A tryptophan in a loop was the most distinctive residue of this site, a broad aromatic surface beside a patch of strands. It belonged to the target, a DUF1801-containing protein from a mine drainage metagenome. All structures and binding outcomes here were computed predictions, not experimental measurements.

The target sequence was: MAPRKSDGAPPKAAPDLEQVAEAMRETIRAVGPELRVEQKWGTPWYIGQDLVVAVGAFGHHVGVEFWRGTSLRDPSHLLEGTGKNLRHVKLRTVADATNPEMRALVREAIRLDLVEEKRVR

The binder was a nanobody, numbered sequentially rather than by an antibody scheme, and it began as: QVQLVESGGGSVQAGGSLRLSCAASGTTLSDMAAGWFRQAPGKEREGVAALQAEYGNTYYADSVKGRFTVSLDNAKNTVYLQMNSLKPEDTALYYCAAGTGGNSFAAFFEDELYWGQGTQVTVSA

Here is the predicted structure of the unmutated complex.
């Protein structure tokens, strides 16, 4: 099967994206077991002192959105987006979700949540 | 320069309908999250409805689900809010907004947006 299903193939509400999303949720739970989950704007958000990270399916990928994305160190340039604060990573495979660099981003996001003031909304 | 220009506001009796329009220039709404906020006197501004045309996603506040519909006309670069079964509590200044970045509606609701000037909707009992 040569291209990966996530390379522009139209997913249904598809088992592959569900598996990717669940792998990412497991990564987040492993790094931040104390984070609560709440629905915000139709997407589950992991919350510590403030919003930290969200996981959702968007068309052909799983999106991982970081509340303090512009403040994260990103040596491998995984983060995308142009907003003033939020950045996201697009995941297309389970391997993307279990990548040590994704784990490091989540860990740093949790650390920032502990030391930064809540954002005014 | 991004500009968003709203139209279609006005006064109606409860149960009536209005359609708001928001024409955009300087950006392409089909690449963005676009939609509507409202602010009633003495209240904070709240999100009403939004869409991401690229992903086919929509968001509606619970108070408007089933009554309001957000849509986009790509050729006219215009986002609409069709408001049916209007209630007095829908009375507010309605703003068009468009957001860049993000995959979810978080950027649309919590990041800085481009804003229109607002159009008043008044619903009489």
């Amino acid at each position: 099967m040569a291209p990966r299903k996530s390379d522009g193939a139209p997913p249904k509400a598809a088992p592959d994206l569900e598996q990717v999303a669940e792998a990412m949720r497991e990564t987040i739970r492993a790094v931040g077991p104390e984070l609560r989950v709440e629905q915000k704007w139709g997407t589950p958000w992991y919350i510590g002192q403030d919003l930290v990270v969200a996981v959702g399916a968007f068309g052909h990928h799983v999106g991982v959105e970081f509340w303090r994305g512009t403040s994260l160190r990103d040596p491998s340039h995984l983060l995308e987006g142009t907003g003033k604060n939020l950045r996201h990573v697009k995941l297309r495979t389970v391997a993307d979700a279990t990548n040590p660099e994704m784990r490091a981003l989540v860990r740093e996001a949790i650390r920032l949540d502990l030391v930064e003031e809540k954002r005014v909304r | 320069q991004v500009q968003l220009v709203e139209s279609g506001g006005g006064s109606v009796q409860a149960g009536g309908s209005l359609r708001l329009s928001c024409a955009a220039s300087g950006t392409t709404l089909s690449d963005m999250a676009a939609g509507w906020f409202r602010q009633a006197p003495g209240k904070e501004r709240e999100g009403v409805a939004a869409l991401q045309a690229e992903y086919g996603n929509t968001y509606y506040a619970d108070s408007v689900k089933g009554r309001f519909t957000v849509s986009l006309d790509n050729a006219k670069n215009t986002v609409y809010l069709q408001m049916n079964s209007l209630k007095p509590e829908d009375t507010a200044l309605y703003y068009c907004a468009a957001g860049t970045g993000g995959n979810s509606f978080a950027a649309f609701f919590e990041d800085e947006l481009y804003w229109g000037q607002g159009t008043q909707v008044t619903v009489s009992a």

At the start, the binder's Tyr59, from CDR2, and Ala106, Phe109 and Glu110, from CDR3, gathered around that tryptophan, the target's Trp41. CDR3 also reached the target's strands at Phe58 and Glu65, and its loop from Thr82 to Leu86. Each mutant was built on the best design so far, the incumbent, and compared with it.

## Mutant 1

D111L, in CDR3, ranked worse. The aspartate had hydrogen-bonded to the target's Asn85 and the backbone of Lys84 and Asn85. A leucine side chain cannot do that, which may be why no reliable pose emerged.

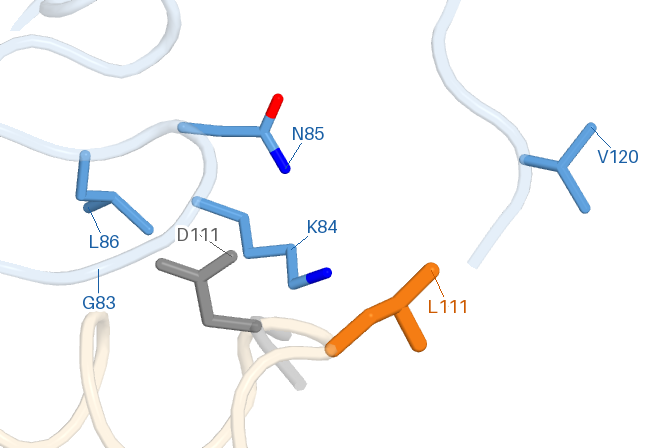
D111L is overlaid on the earlier pose, old side chain gray and new orange, with target residues Gly83 to Leu86 and Val120 in blue. These views use one predicted model apiece and draw its polar contacts as dashes; the description keeps to bonds found in a majority of the models.

## Mutant 2

N103Y, in CDR3, was favored by the calculation and became the incumbent. Tyrosine kept the asparagine's contacts with the target's Phe58, His61, Glu65 and His88, and added Gly63 and Lys90. The larger ring probably covered these strands more fully.

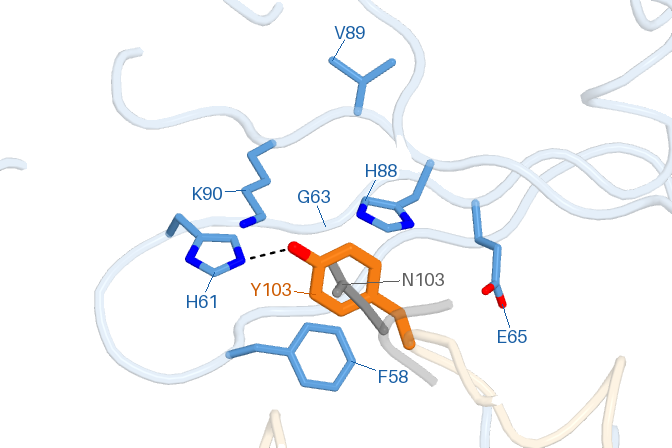
N103Y is shown with target residues including Phe58, His61, Gly63, His88 and Lys90.

## Mutant 3

With Y59I, in CDR2, the modelled interaction got weaker. Tyrosine had rested against the target's Trp41, whereas isoleucine, perhaps too short, found no lasting partner. The binder moved, and its Glu110 also stopped packing against Trp41.

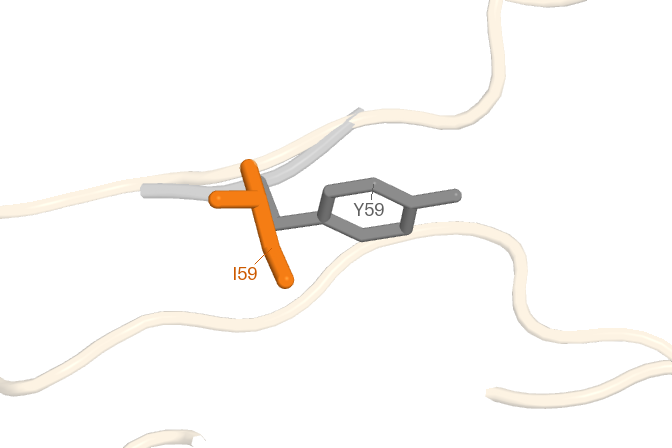
Y59I is shown with the old binder laid onto the new pose.

## Mutant 4

A106W, in CDR3, ranked far worse. Alanine had nestled among the target's Trp41, Trp45 and Trp67, and the mutant could not be placed with confidence. There was probably no room for another bulky ring.

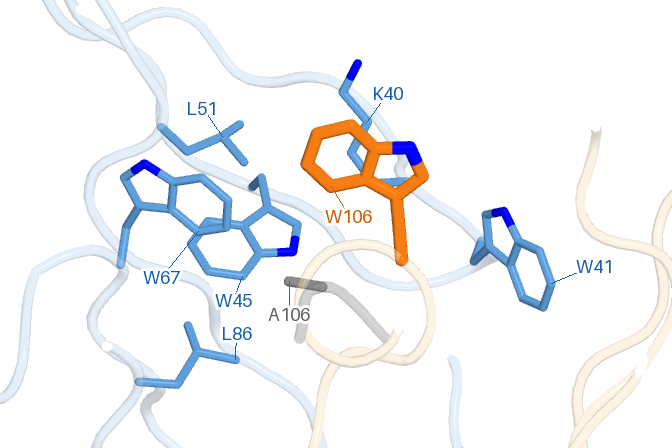
A106W is shown with target residues including Trp41, Trp45 and Trp67.

## Mutant 5

Y59D+T100N, spanning CDR2 and CDR3, was much less likely to bind, by the model. The old residues had touched the target's Trp41 and Gly83, respectively. The new pose was uncertain, and the effects of the two substitutions could not be separated.

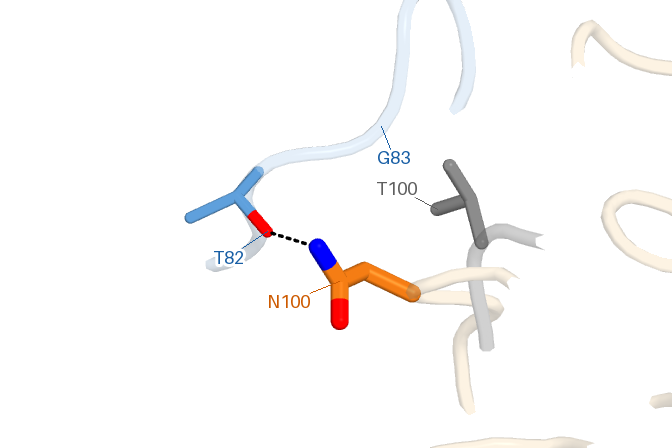
T100N is shown with the target's Thr82 and Gly83.

## Mutant 6

Y103H was disfavored by the calculation. Histidine preserved the hydrogen bonds to the target's His61 and Glu65 and most of the packing, but lost Gly63. Asparagine had also missed Gly63, suggesting that tyrosine's reach mattered.

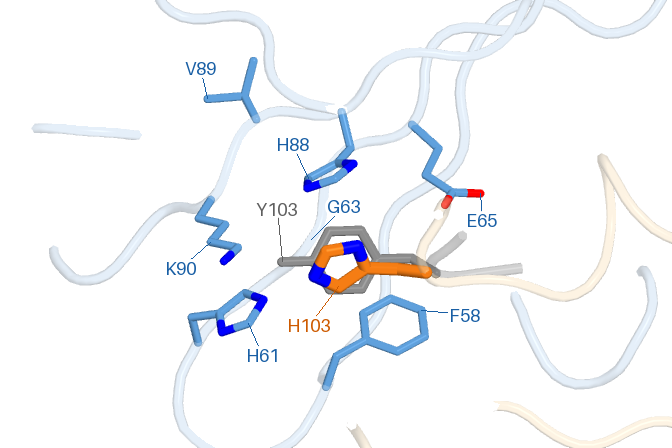
Y103H is shown with target residues including Phe58, His61, Gly63 and Glu65.

## Mutant 7

Y59Q made the modelled interaction far weaker. It removed the ring that had met the target's Trp41, and left no dependable pose. Since neither greasy isoleucine nor polar glutamine could stand in, the position seemed to need an aromatic face.

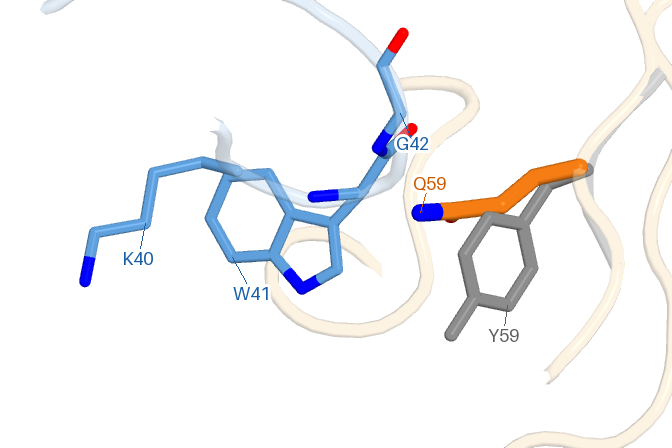
Y59Q is overlaid on the earlier pose, with the target's Lys40, Trp41 and Gly42.

## Mutant 8

T100E+L113K, both in CDR3, ranked better, and the pair was carried forward. Threonine had simply touched the target's Gly83; in a shifted pose, glutamate hydrogen-bonded to the backbone of Lys84, Asn85 and Leu86. A carboxylate suits a loop's backbone amides, and position 113 had no stable contact before or after, but neither substitution was tested alone.

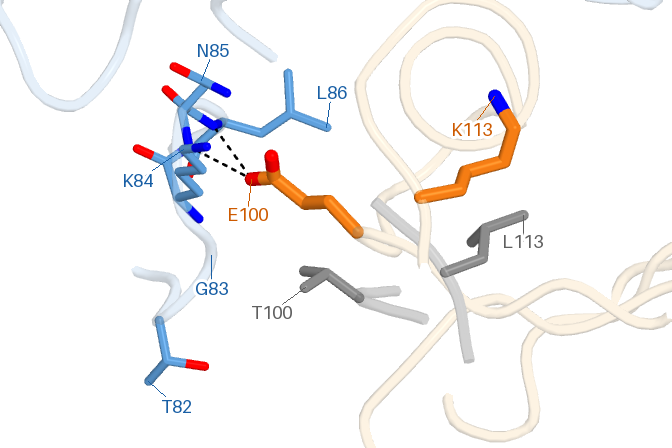
T100E+L113K is shown with the target's Thr82 to Leu86.

## Mutant 9

G56S+S104L, in CDR2 and CDR3, ranked worse. The binder's position 56 had no steady partner either way. Leucine gained packing against the target's Ala54 and Phe58, but gave up Ser104's side-chain hydrogen bonds to the target's Trp45 and Glu65, and the pose changed. Losing that hydroxyl was a plausible cause, though not an isolated one.

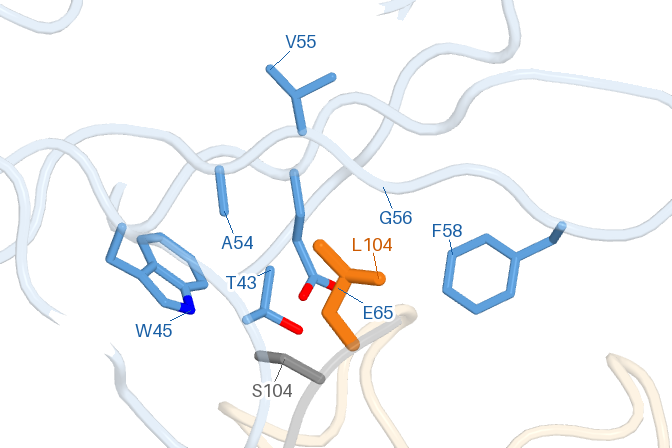
S104L is shown with target residues including Thr43, Trp45, Ala54, Phe58 and Glu65.

## Mutant 10

E110Q+E112P, both in CDR3, was disfavored by the calculation. Glutamine left the target's Trp41 and bonded to the backbone of Trp67 and Leu86, while proline removed a salt bridge to the target's Lys84. The binder also shifted, and the cost could not be assigned to either substitution.

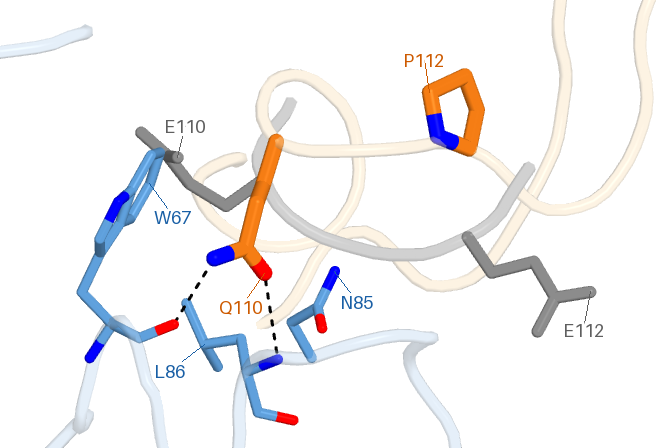
E110Q+E112P is shown with the target's Trp67, Asn85 and Leu86, the old binder laid onto the new pose.

## Mutant 11

E110A was more likely to bind, by the model, and took over as incumbent. Glutamate had hydrogen-bonded to the target's Trp41; alanine lay against Trp67 and Arg121. As the pose adjusted, the binder's Ala106 regained contact with Trp41, but its Glu100 lost its bonds to the backbone of target residues 84 to 86. These mixed changes did not clearly explain the gain.

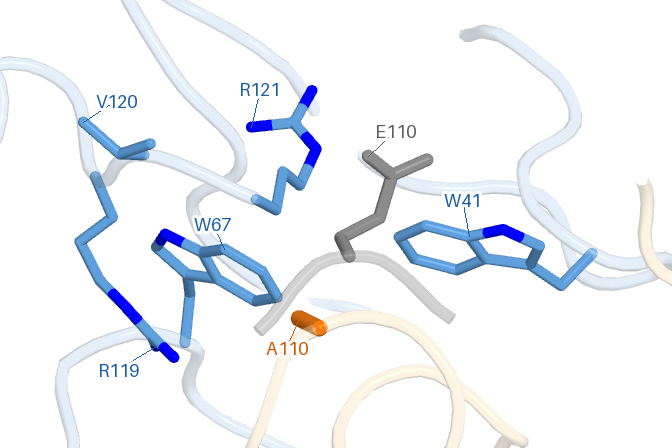
E110A is shown with the target's Trp41, Trp67 and Arg119 to Arg121.

## Mutant 12

E54R, in CDR2, left the ranking essentially unchanged and was not kept. Glutamate had made no lasting contact, and arginine came near the like charge of the target's Lys90 without evident cost.

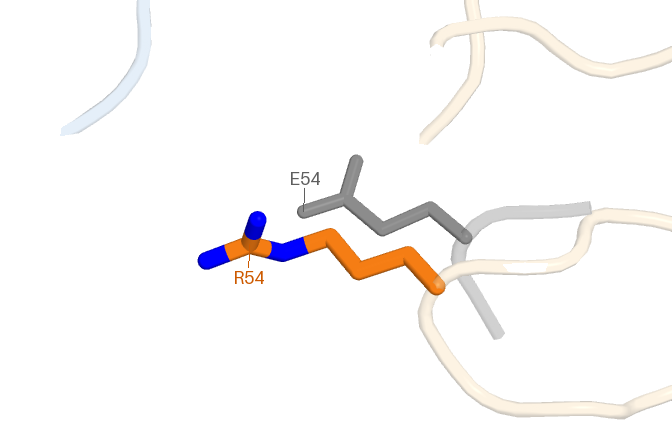
E54R is shown with no target residue near enough to draw.

## Mutant 13

With E100Y+F109I, both in CDR3, the modelled interaction got much weaker. Tyrosine exchanged glutamate's hydrogen bond to the target's Gly83 backbone for one to His88. Isoleucine still touched the target's Trp41, but without phenylalanine's flat ring. Either change, or both, could have been responsible.

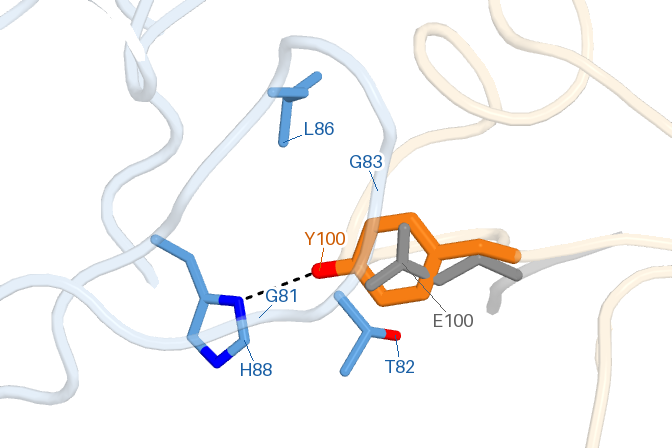
E100Y is shown with target residues including Gly83 and His88, the old binder laid onto the new pose.

## Mutant 14

E112P on its own ranked far worse. In this incumbent the glutamate only grazed the target's Lys84, so the lost contact hardly explained so large a drop. Proline may also have constrained the CDR3 backbone unfavorably.

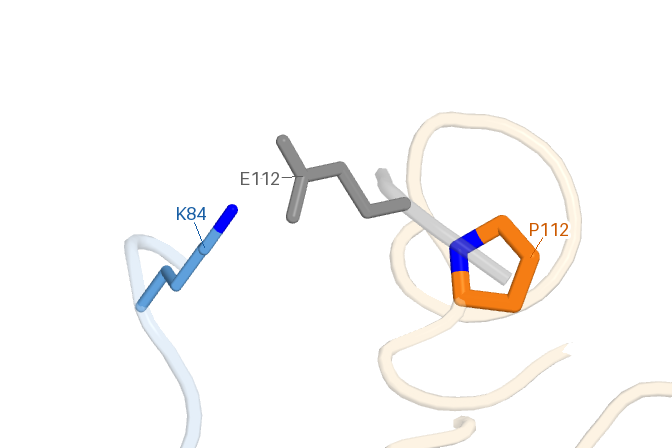
E112P is shown with the target's Lys84.

## Mutant 15

Y55D, in CDR2, was strongly disfavored by the calculation. Tyrosine had leaned on the target's Phe58, and with aspartate the model settled on no trustworthy arrangement. A short, charged side chain was presumably a poor partner for that ring.

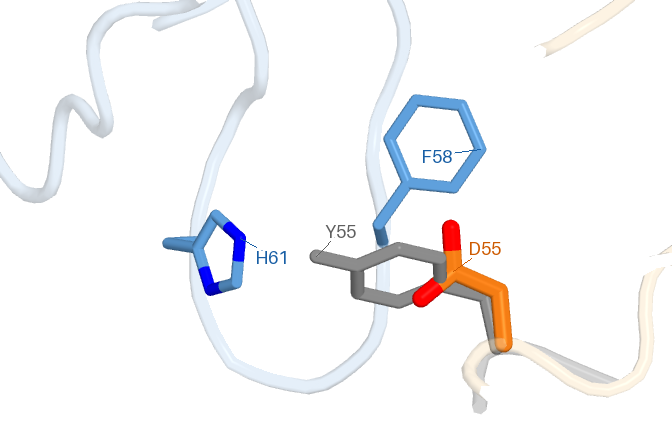
Y55D is overlaid on the earlier pose, with the target's Phe58 and His61.

## Mutant 16

E54R+G101N, in CDR2 and CDR3, strengthened the modelled interaction, and both were kept. Where glycine had lacked a steady contact, asparagine packed against the target's Phe58. The binder's Gln52 joined it and Arg54 brushed the same ring, although Tyr103 lost its hydrogen bond to the target's His61. Because E54R alone had been neutral, the gain probably came from G101N, by itself or together with the arginine.

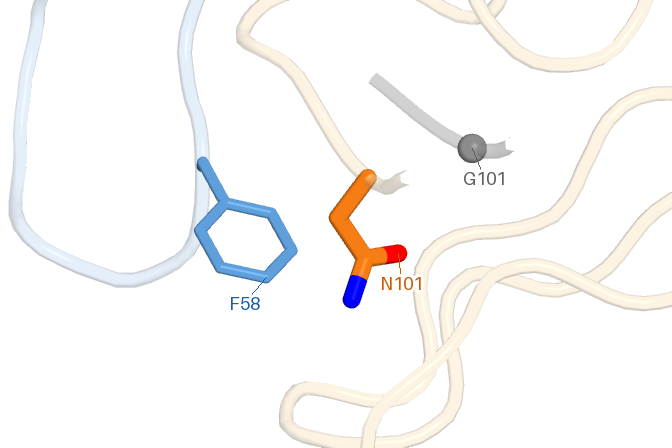
G101N is shown with the target's Phe58.

## Mutant 17

G99A+E112P, both in CDR3, ranked far worse. Position 99 had no stable contact before or after, while proline removed the salt bridge to the target's Lys84. The binder moved, and its Glu100 lost its bonds to the target's Thr82 and Gly83 backbone. This echoed E112P alone, though the alanine might have contributed.

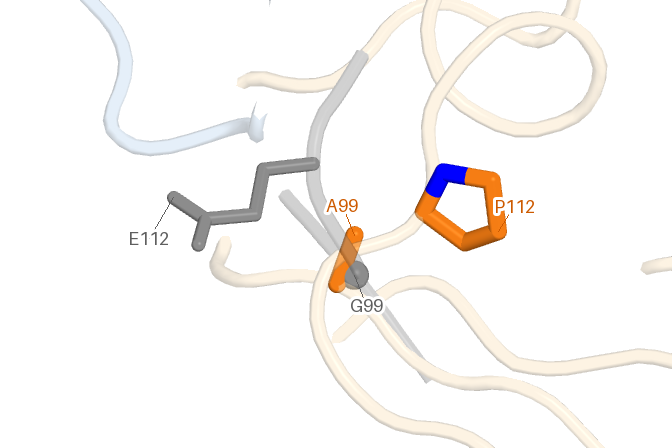
G99A+E112P is shown with the old binder laid onto the new pose.

## The final design

The overall best was mutant 16, which carried E54R+T100E+G101N+N103Y+E110A+L113K. It ranked far better than the start, and its interface was predicted with confidence.

Its sequence was: QVQLVESGGGSVQAGGSLRLSCAASGTTLSDMAAGWFRQAPGKEREGVAALQARYGNTYYADSVKGRFTVSLDNAKNTVYLQMNSLKPEDTALYYCAAGENGYSFAAFFADEKYWGQGTQVTVSA

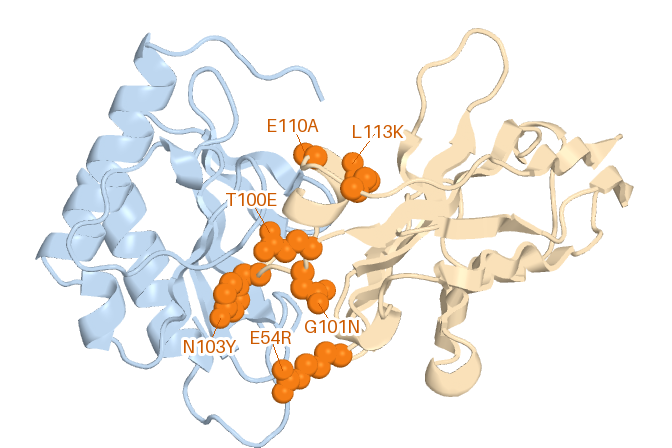
The final complex is shown with the target pale blue, the binder pale orange and the side chains that differ from the start as orange spheres.

## What the target wanted

Over the target's strands, the predictions favored tyrosine at binder position 103, ahead of asparagine or histidine, with Tyr55 and Asn101 around the target's Phe58. The binder's small, polar Ser104 appeared to suit the target's Glu65.

Around the target's tryptophans, they favored an aromatic ring at binder position 59 and small alanines at 106 and 110. The binder's Phe109 also stayed, though it was never changed alone.

Along the target's loop from Thr82 to Leu86, they favored acidic binder residues: Asp111 bonding to the backbone, Glu112 pairing with the target's Lys84, and probably Glu100, which arrived together with Lys113.

The things to avoid, by the model, were bulk at binder position 106, proline at 112, a hydrophobic replacement for Asp111 and perhaps Ser104, and the loss of the rings at 55 and 59.